A lysine projects from a helix of Hypoxic response protein 1, from Alphaproteobacteria, and polar and nonpolar side chains of a 70-residue minibinder gather around it. The rest of the site on this target is a largely nonpolar helical surface, edged by charged residues and a loop.

Target sequence: MFVKSIMRRPVTTVGPAASVRAVAALMKECGIGAVVICEAEKVVGIVTDRDIVTRYLPNAVSDGPIAAIMTRDVATCRPEQTVREAAHRMGDLQIRRLVVVDDAGAVAGIMSLGDIANDADEELAGQTLGEVVETR

Starting binder: PSRVAEIIEGASSEDDMIKGGFDLLKETQDARILKETMDELGSGFIVSLLAYYPPEEVKKHLKDLIRELQ

In silico complex, binder last:
């Protein structure tokens, strides 16, 4: 089974100058916990609702740009990869999401460990989760 | 059922649910209610408050909950 068969699309994206409050509103309106940050159609970051709570709120006095709190080292995979290859990458990097990018480097989708559990291979997702939570 | 679950169930809209949850948290420093909020709603609820309230107001009333998530 291929990543492109289970990846979610369209992917919700914003620019790096988007405000934290605008991203928060988007998460609420779309019912999503993660937003991809793009500049000139290239992935430059990712932010989760937990990142907003833990990185922004403790010291917040006003709204600010999402770029100040986003994760810049975005883990990616390709639509043509197998779900097993993507799960292995999640385990190796100890992460639960991959942004899917095409040959041009454009965002093609997003895939989570939960997506694998629901739509591909529950046993693989369980094994991968075990790797993600293990201390190295 | 928890106090947070009662607000969710009794709300007539998503806006009422979010505002009602925040009103409950502003009225109480009860560790049980703070824990129930974290267990049932988590960071998604706190982020949703930013659609309605400035960050200073959210931070002011939810310091302990934010610290628990860190």
């Amino acid at each position: 089974m291929f990543v492109k068969s289970i990846m979610r699309r369209p992917v919700t994206t914003v620019g790096p100058a988007a405000s934290v409050r605008a991203v928060a509103a988007l998460m609420k309106e779309c019912g999503i916990g993660a937003v991809v940050i793009c500049e000139a159609e290239k992935v430059v970051g990712i932010v989760t609702d937990r990142d907003i709570v833990t990185r922004y709120l403790p010291n917040a006095v006003s709204d600010g740009p999402i770029a100040a709190i986003m994760t810049r080292d975005v883990a990616t995979c390709r639509p043509e990869q197998t779900v097993r290859e993507a799960a292995h990458r999640m385990g190796d990097l100890q992460i639960r999401r991959l942004v899917v990018v095409d040959d041009a480097g454009a965002v093609a989708g997003i895939m989570s460990l939960g997506d694998i559990a629901n739509d591909a291979d529950e046993e693989l997702a369980g094994q991968t989760l075990g790797e993600v939570v293990e201390t190295r | 059922p928890s106090r947070v679950a009662e607000i969710i169930e009794g709300a007539s809209s998503e806006d009422d649910m979010i505002k009602g949850g925040f009103d409950l948290l502003k009225e109480t420093q009860d560790a049980r209610i703070l824990k129930e909020t974290m267990d049932e709603l988590g960071s998604g609820f706190i982020v949703s408050l930013l659609a309605y309230y400035p960050p200073e107001e959210v931070k002011k009333h939810l310091k302990d909950l934010i610290r628990e998530l860190q």

The lysine is target Lys28. Helices 4 and 5 of the binder supply most of the starting interface, and helix 2 also reaches the lysine. Each trial makes a mutation in the baseline, the best binder so far. All structures and outcomes here are computed rather than measured, so real binding may differ.

## Trial 1: Leu50Gln

Binder Leu50, in helix 4, rests against target Ala24 and Leu57 and makes a backbone hydrogen bond to target Arg21. What happens with glutamine in its place?

Result: Leu50Gln is predicted to impair binding. The model cannot place the variant on the target with confidence. A polar amide probably suits this nonpolar patch poorly, and leucine stays.

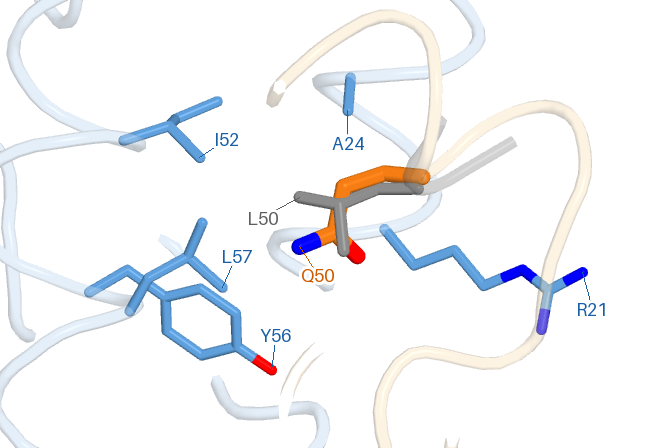
Leu50Gln, with the old side chain in gray, the new one in orange, and target Arg21, Ala24, Ile52, Tyr56 and Leu57 in blue. These views use one predicted model apiece and draw its polar contacts as dashes; the text counts only contacts that most of the models share.

## Trial 2: Leu69Ile

At the end of helix 5, binder Leu69 touches target Val53 and forms a backbone hydrogen bond to target Arg50. Does the different branching of isoleucine matter?

Result: Predicted affinity is about the same, and the baseline stands. Ile69 keeps those contacts and adds target Thr54, so either shape seems to fit here.

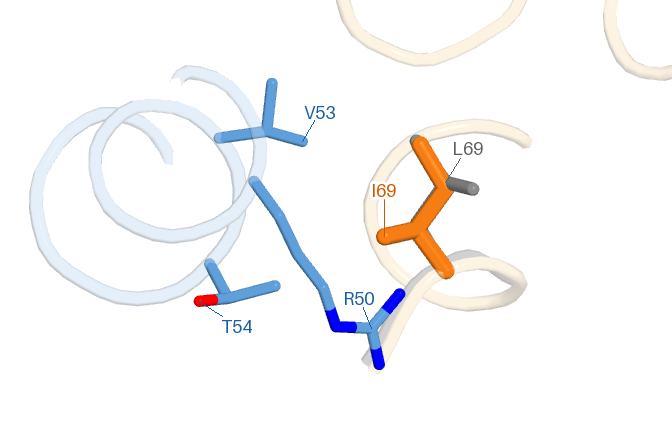
Leu69Ile beside target Arg50, Val53 and Thr54.

## Trial 3: Pro55Trp

Binder Pro55 begins helix 5 and lies against target Tyr56, Ala60 and Ser62. How does a much larger tryptophan fare?

Result: The variant comes out level in the prediction and is not kept. Trp55 meets target Val20, Arg21, Tyr56 and Leu57. Elsewhere the binder gains contacts with target Asp49, Pro58 and Val61 but gives up some with Arg21, Ala25 and Lys28, and these changes may cancel.

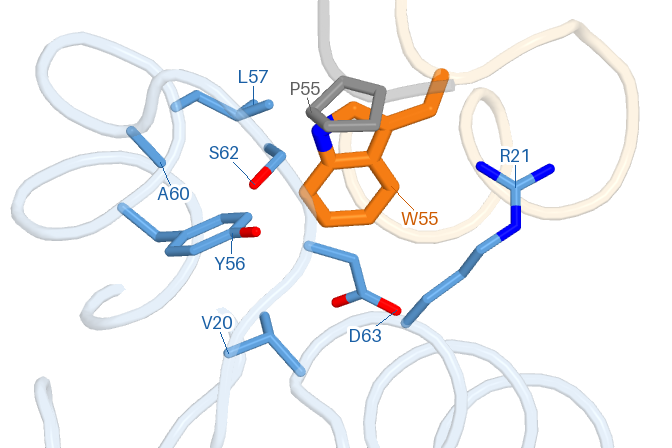
Pro55Trp among target Val20, Arg21, Tyr56, Leu57, Ala60 and Ser62.

## Trial 4: Val47Trp

In helix 4, binder Val47 nestles among target Ala24, Met27, Asp49 and Ile52. What does tryptophan do in this position?

Result: By the model, Val47Trp is less likely to bind. No reliable arrangement of the complex emerges. The space that holds valine is probably too small for an indole ring, and valine remains.

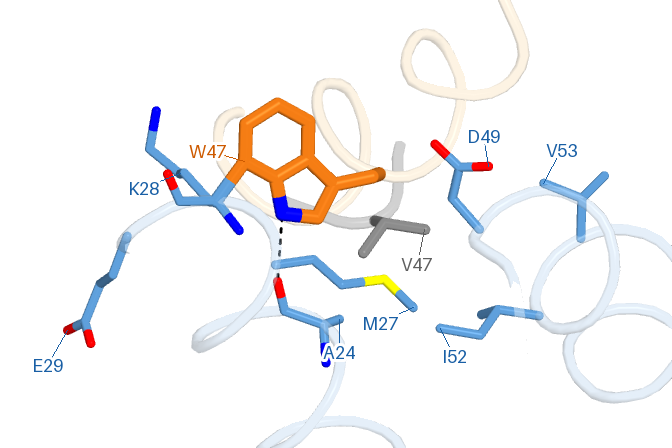
Val47Trp with target Ala24, Met27, Lys28, Asp49 and Ile52.

## Trial 5: Glu14Asp

Binder Glu14 reaches from helix 2 to lie against target Lys28. What follows if aspartate keeps the charge but shortens the side chain?

Result: The score barely moves, so glutamate stays. Asp14 has no consistent contact with the target, which suggests that the original contact contributes little.

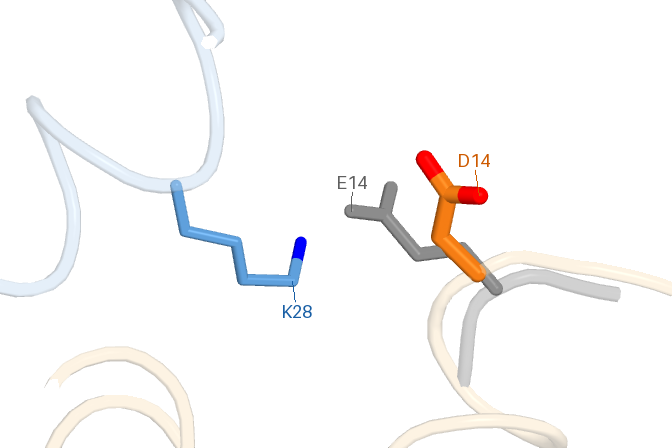
Glu14Asp and target Lys28.

## Trial 6: Val58Arg

Binder Val58, in helix 5, sits against target Leu57. How does the design respond to a long, positively charged arginine?

Result: Predicted affinity decreases, and the mutation is dropped. The variant's position on the target is too uncertain to read contacts from. Arginine may crowd a small nonpolar contact and bring charge to a place with little access to water.

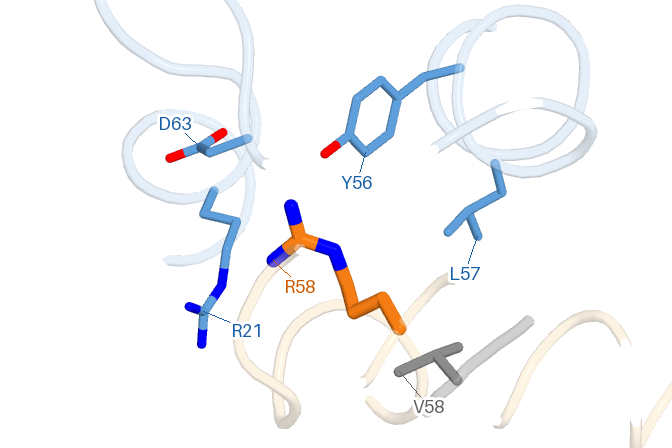
Val58Arg, laid onto the earlier design's pose, with target Arg21, Tyr56, Leu57 and Asp63.

## Trial 7: Gly44Asn

Binder Gly44, in helix 4, only grazes target Asp49. What comes of giving it an asparagine side chain?

Result: Gly44Asn comes out ahead in the prediction and becomes the baseline. Asn44 also makes only marginal contact with target Asp49. Binder Lys59 now lies against target Asn59 and Ala60, while binder Ser43 loses its hydrogen bond to target Asp49, and binder Leu50 and Ile66 leave target Leu57. These shifts do not clearly explain the gain. Replacing a flexible glycine may steady the helix.

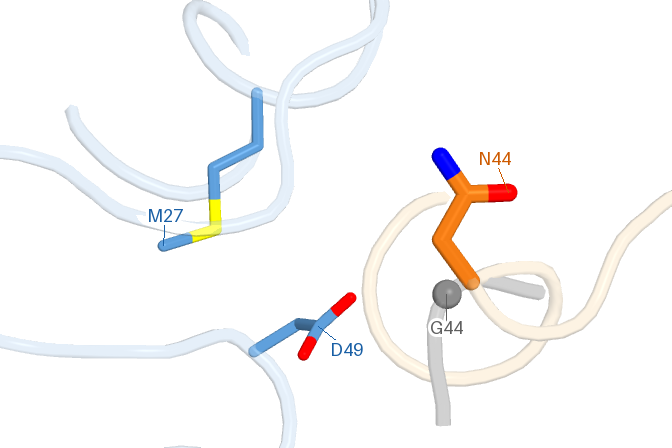
Gly44Asn near target Met27 and Asp49.

## Trial 8: Tyr53Phe

Binder Tyr53 lies in the loop between helices 4 and 5, where its side chain hardly meets target Arg21. Does removing the hydroxyl, by mutation to phenylalanine, make a difference?

Result: The variant is inferior by the score, and tyrosine is retained. Phe53 brushes target Arg21 just as lightly, so the contacts offer no explanation. The hydroxyl might help support the binder's own loop.

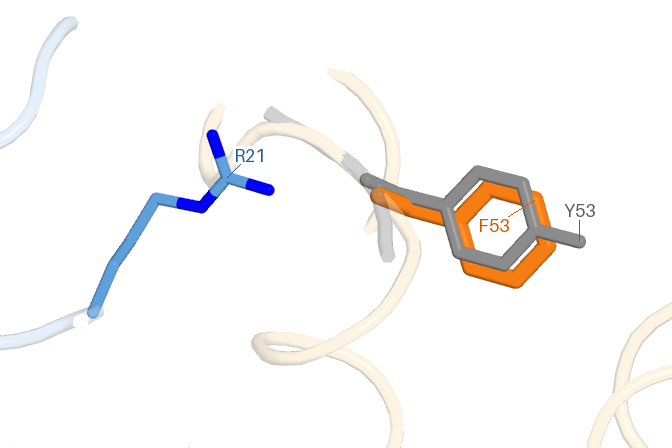
Tyr53Phe next to target Arg21.

## Trial 9: Lys59Ile

From helix 5, binder Lys59 stretches along target Leu57, Pro58, Asn59 and Ala60, hydrogen bonding to the Ala60 backbone. What is the effect of a shorter, nonpolar isoleucine?

Result: Predicted affinity increases greatly, and Lys59Ile joins the baseline. Ile59 rests on target Ala60 and Ser62. In helix 4, binder Ser43, Ile46 and Val47 gain packing against target Asp49, Leu57 and Met27, respectively. Binder Val47 and Pro55 lose touch with target Ile52 and Tyr56, and binder Tyr52 loses its hydrogen bond to target Lys28. A compact, uncharged side chain may fit the target loop more easily and let helix 4 settle.

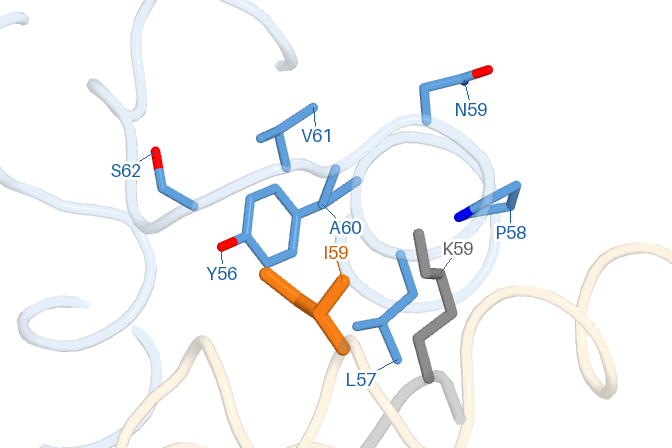
Lys59Ile along the target stretch from Tyr56 to Ser62.

## Trial 10: Glu14Gln

In this baseline, binder Glu14 forms a salt bridge with target Lys28. What happens when glutamine removes the negative charge?

Result: The variant is about as likely to bind, by the model, and is not adopted. Gln14 only skims target Lys28. As with aspartate earlier, weakening this contact appears to cost little, perhaps because water competes for the charged groups.

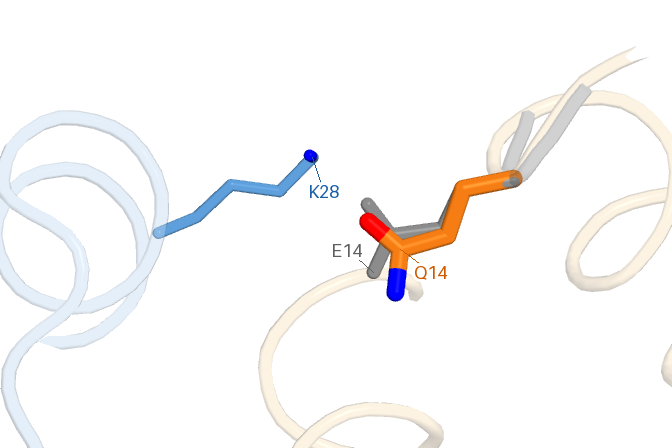
Glu14Gln with target Lys28.

## Trial 11: Tyr52Met

Binder Tyr52 ends helix 4 and leans on target Lys28. How does a flexible methionine compare with the aromatic ring?

Result: Tyr52Met is predicted to improve binding and is carried forward. Met52 still lies against target Lys28, whose salt bridge passes from binder Glu14 to Asp15. Binder Ser48 loses its hydrogen bond to that lysine, and binder Leu50 leaves target Ala24. Methionine may mould to the lysine's hydrocarbon stem while leaving its charged tip free to pair.

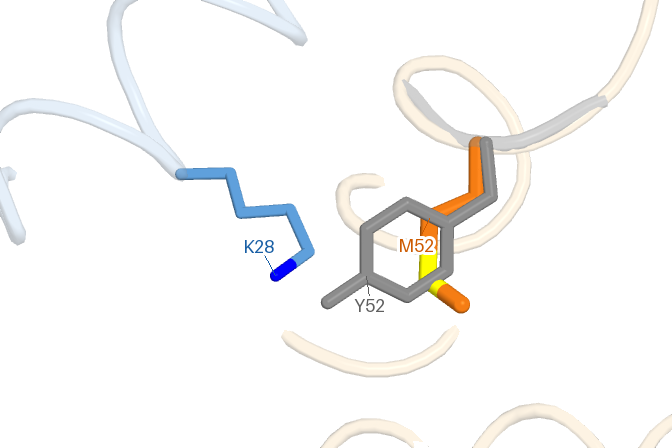
Tyr52Met beside target Lys28.

## Trial 12: Ser43Asp

Binder Ser43, early in helix 4, touches target Asp49. What does an aspartate bring to this spot?

Result: The prediction is essentially unchanged, and serine stays. Asp43 contacts target Asp49, Arg50 and Val53 and forms a salt bridge with the arginine. It also sits close to the negative charge of target Asp49, so repulsion may offset the attraction.

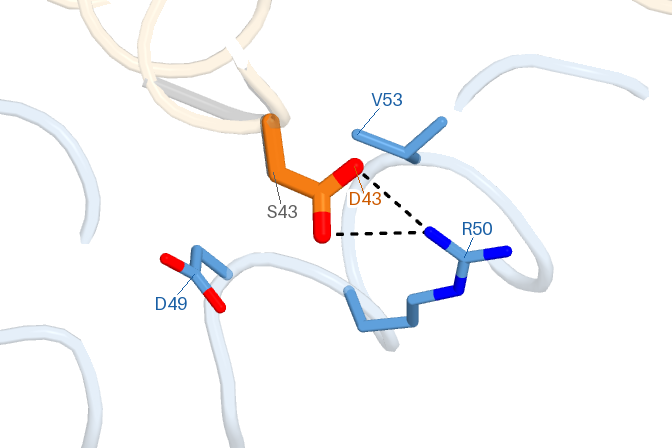
Ser43Asp among target Asp49, Arg50 and Val53.

## Trial 13: Pro55Phe

Binder Pro55 now lies against target Arg21 and Asp63. How does phenylalanine fare at the start of helix 5?

Result: Pro55Phe comes out far behind in the prediction and is discarded. Phe55 keeps those contacts and adds target Tyr56 and Ser62, which binder Leu50 and Ile59 respectively lose, although Leu50 regains target Ala24. The ring may displace its neighbours from useful positions. Tryptophan is tolerated here in the starting design, so the penalty probably reflects this baseline's packing more than bulk or loss of proline as such.

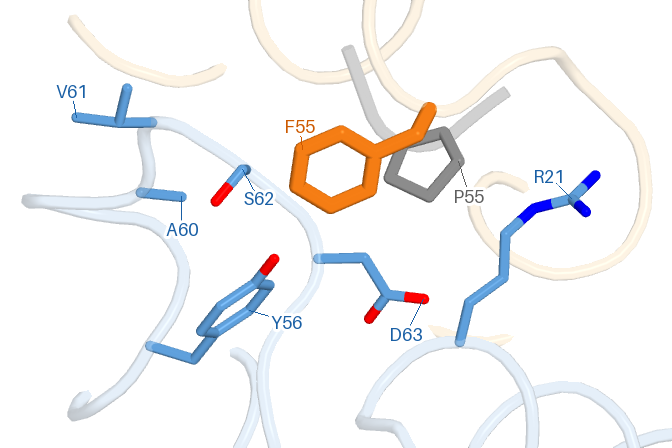
Pro55Phe with target Arg21, Tyr56, Ser62 and Asp63.

## Trial 14: Ala5Lys

Binder Ala5 sits in helix 1 and makes no lasting contact with the target. Does a lysine there have any influence?

Result: Predicted affinity holds steady, and alanine is kept. Lys5 does not engage the target either, and both residues generally suit a helix.

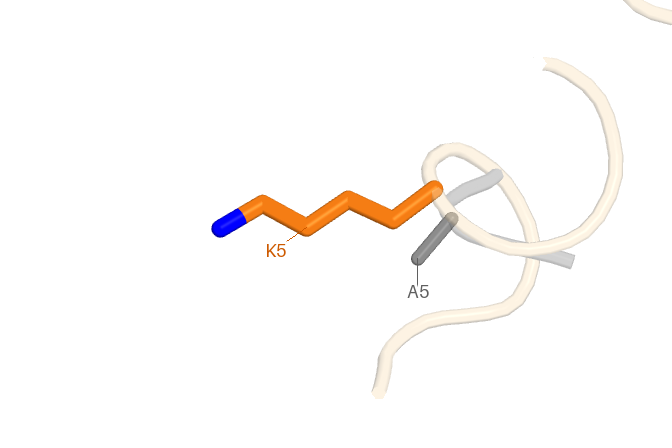
Ala5Lys, with no target residue close enough to be drawn.

## Trial 15: Lys63Gln

Binder Lys63, in helix 5, runs along target Pro58, Asn59 and Ala60 and hydrogen bonds to the Ala60 backbone. What changes with a neutral glutamine?

Result: The two designs are about equal by the score, so lysine remains. Gln63 touches target Pro58 and hydrogen bonds to the backbone of target Leu57, Pro58 and Ala60. This backbone seems to accept either polar partner, with no need for a charge.

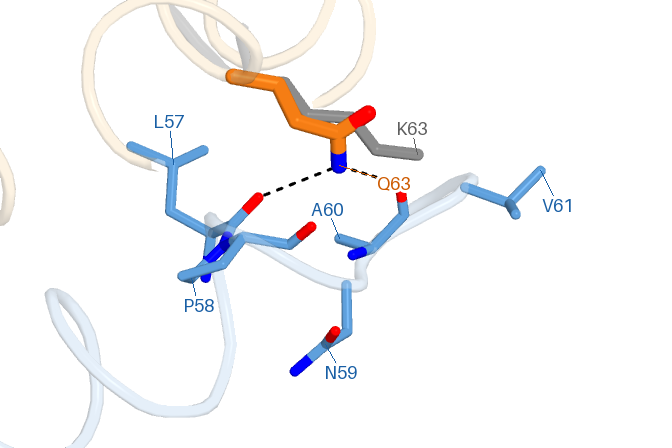
Lys63Gln alongside target Leu57, Pro58, Asn59, Ala60 and Val61.

## Trial 16: Leu69Ile

In the present baseline, binder Leu69 no longer has a consistent target contact. How does isoleucine behave in this setting?

Result: The prediction again shows no clear difference, and leucine stays. Ile69 also lacks a stable contact. Binder Met38 and Ile66 pick up target Val53, apparently with little net benefit.

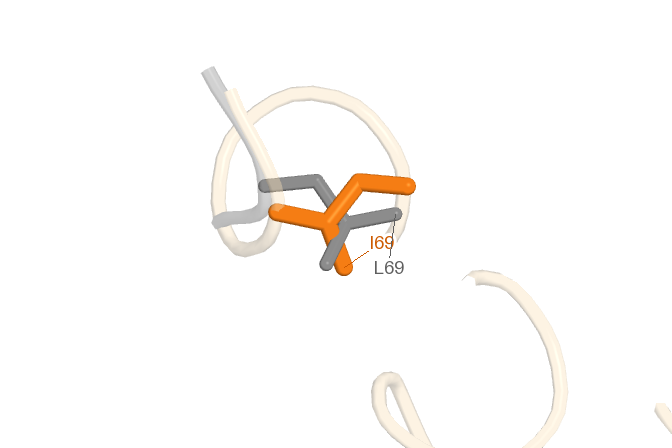
Leu69Ile, with no target residue near enough to show.

## Trial 17: Ser43Val

Binder Ser43 still sits against target Asp49. What if nonpolar valine replaces it?

Result: By the model, binding is about as likely as before, and the baseline is unchanged. Val43 makes the same contact with target Asp49. With serine, aspartate and valine all faring alike, this position appears permissive.

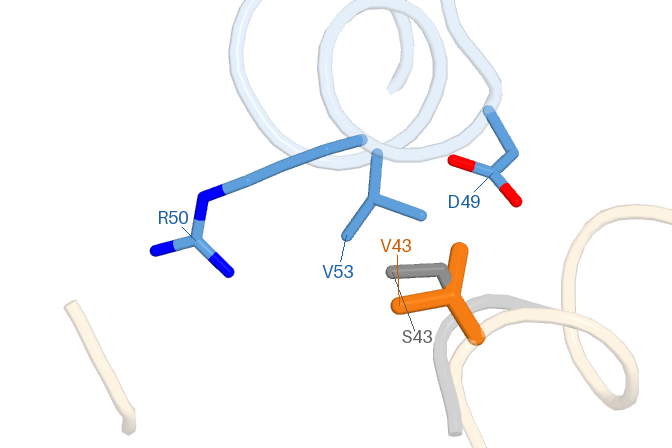
Ser43Val near target Asp49, Arg50 and Val53.

## Trial 18: Leu50Ser

Binder Leu50 now rests against target Tyr56 and retains its backbone hydrogen bond to target Arg21. What does a small, polar serine do here?

Result: Leu50Ser is less likely to bind, by the model, and is not kept. Ser50 scarcely reaches target Arg21, Ala24 and Ile52, while binder Ala51 gains contact with target Ala24. Glutamine also falls behind here despite being near leucine in size, which suggests that the position needs nonpolar bulk.

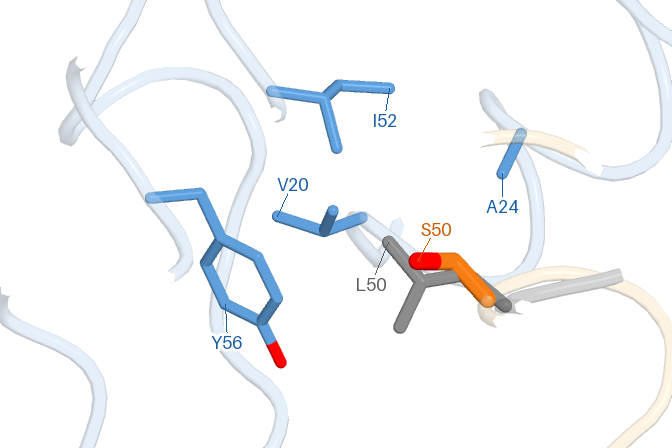
Leu50Ser with target Val20, Ala24, Ile52 and Tyr56.

## The final design and what the target wants

The best design carries Gly44Asn, Tyr52Met and Lys59Ile. It comes out far ahead of the starting binder in the prediction, and its interface is modelled with confidence.

Final binder: PSRVAEIIEGASSEDDMIKGGFDLLKETQDARILKETMDELGSNFIVSLLAMYPPEEVIKHLKDLIRELQ

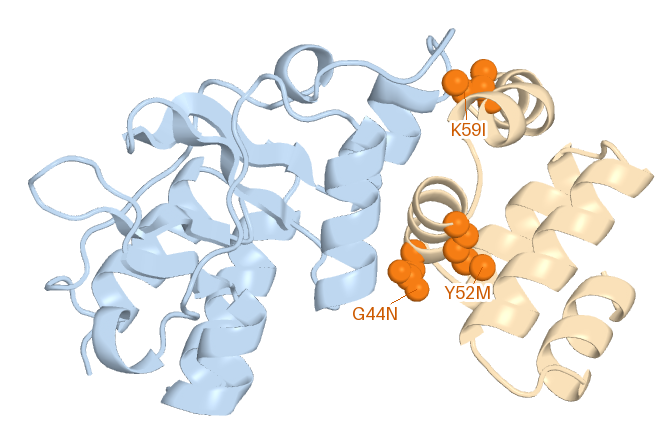
The whole final complex, with the target in pale blue, the binder in pale orange and the side chains that differ from the start as orange spheres.

The predictions favor a closely fitted nonpolar face on binder helix 4. Binder Ile46 covers target Val53 and Leu57, binder Val47 meets target Ala24, Met27 and Asp49, and binder Ala51 lies against target Ala25 and Lys28. Position 47 appears to need a compact side chain and position 50 a substantial nonpolar one. Backbone hydrogen bonds from binder residues 50, 51 and 53 hold target Arg21.

Around that face, the model prefers isoleucine to lysine at binder position 59, against target Ala60 and Ser62, and this is the largest single gain. It also prefers methionine to tyrosine at 52, beside target Lys28, which then pairs with binder Asp15. Asparagine at binder position 44 and tyrosine at 53 are favored for reasons the contacts leave open. Polar side chains at binder positions 63 and 67 hydrogen bond to the backbone of the target loop.

The predictions argue against a polar residue at binder position 50, tryptophan at 47, arginine in place of valine at 58, phenylalanine at 53 and, in the final packing, phenylalanine in place of proline at 55. Binder positions 5, 14, 43, 63 and 69 tolerate the mutations tried, and an added contact or salt bridge does not by itself raise predicted affinity.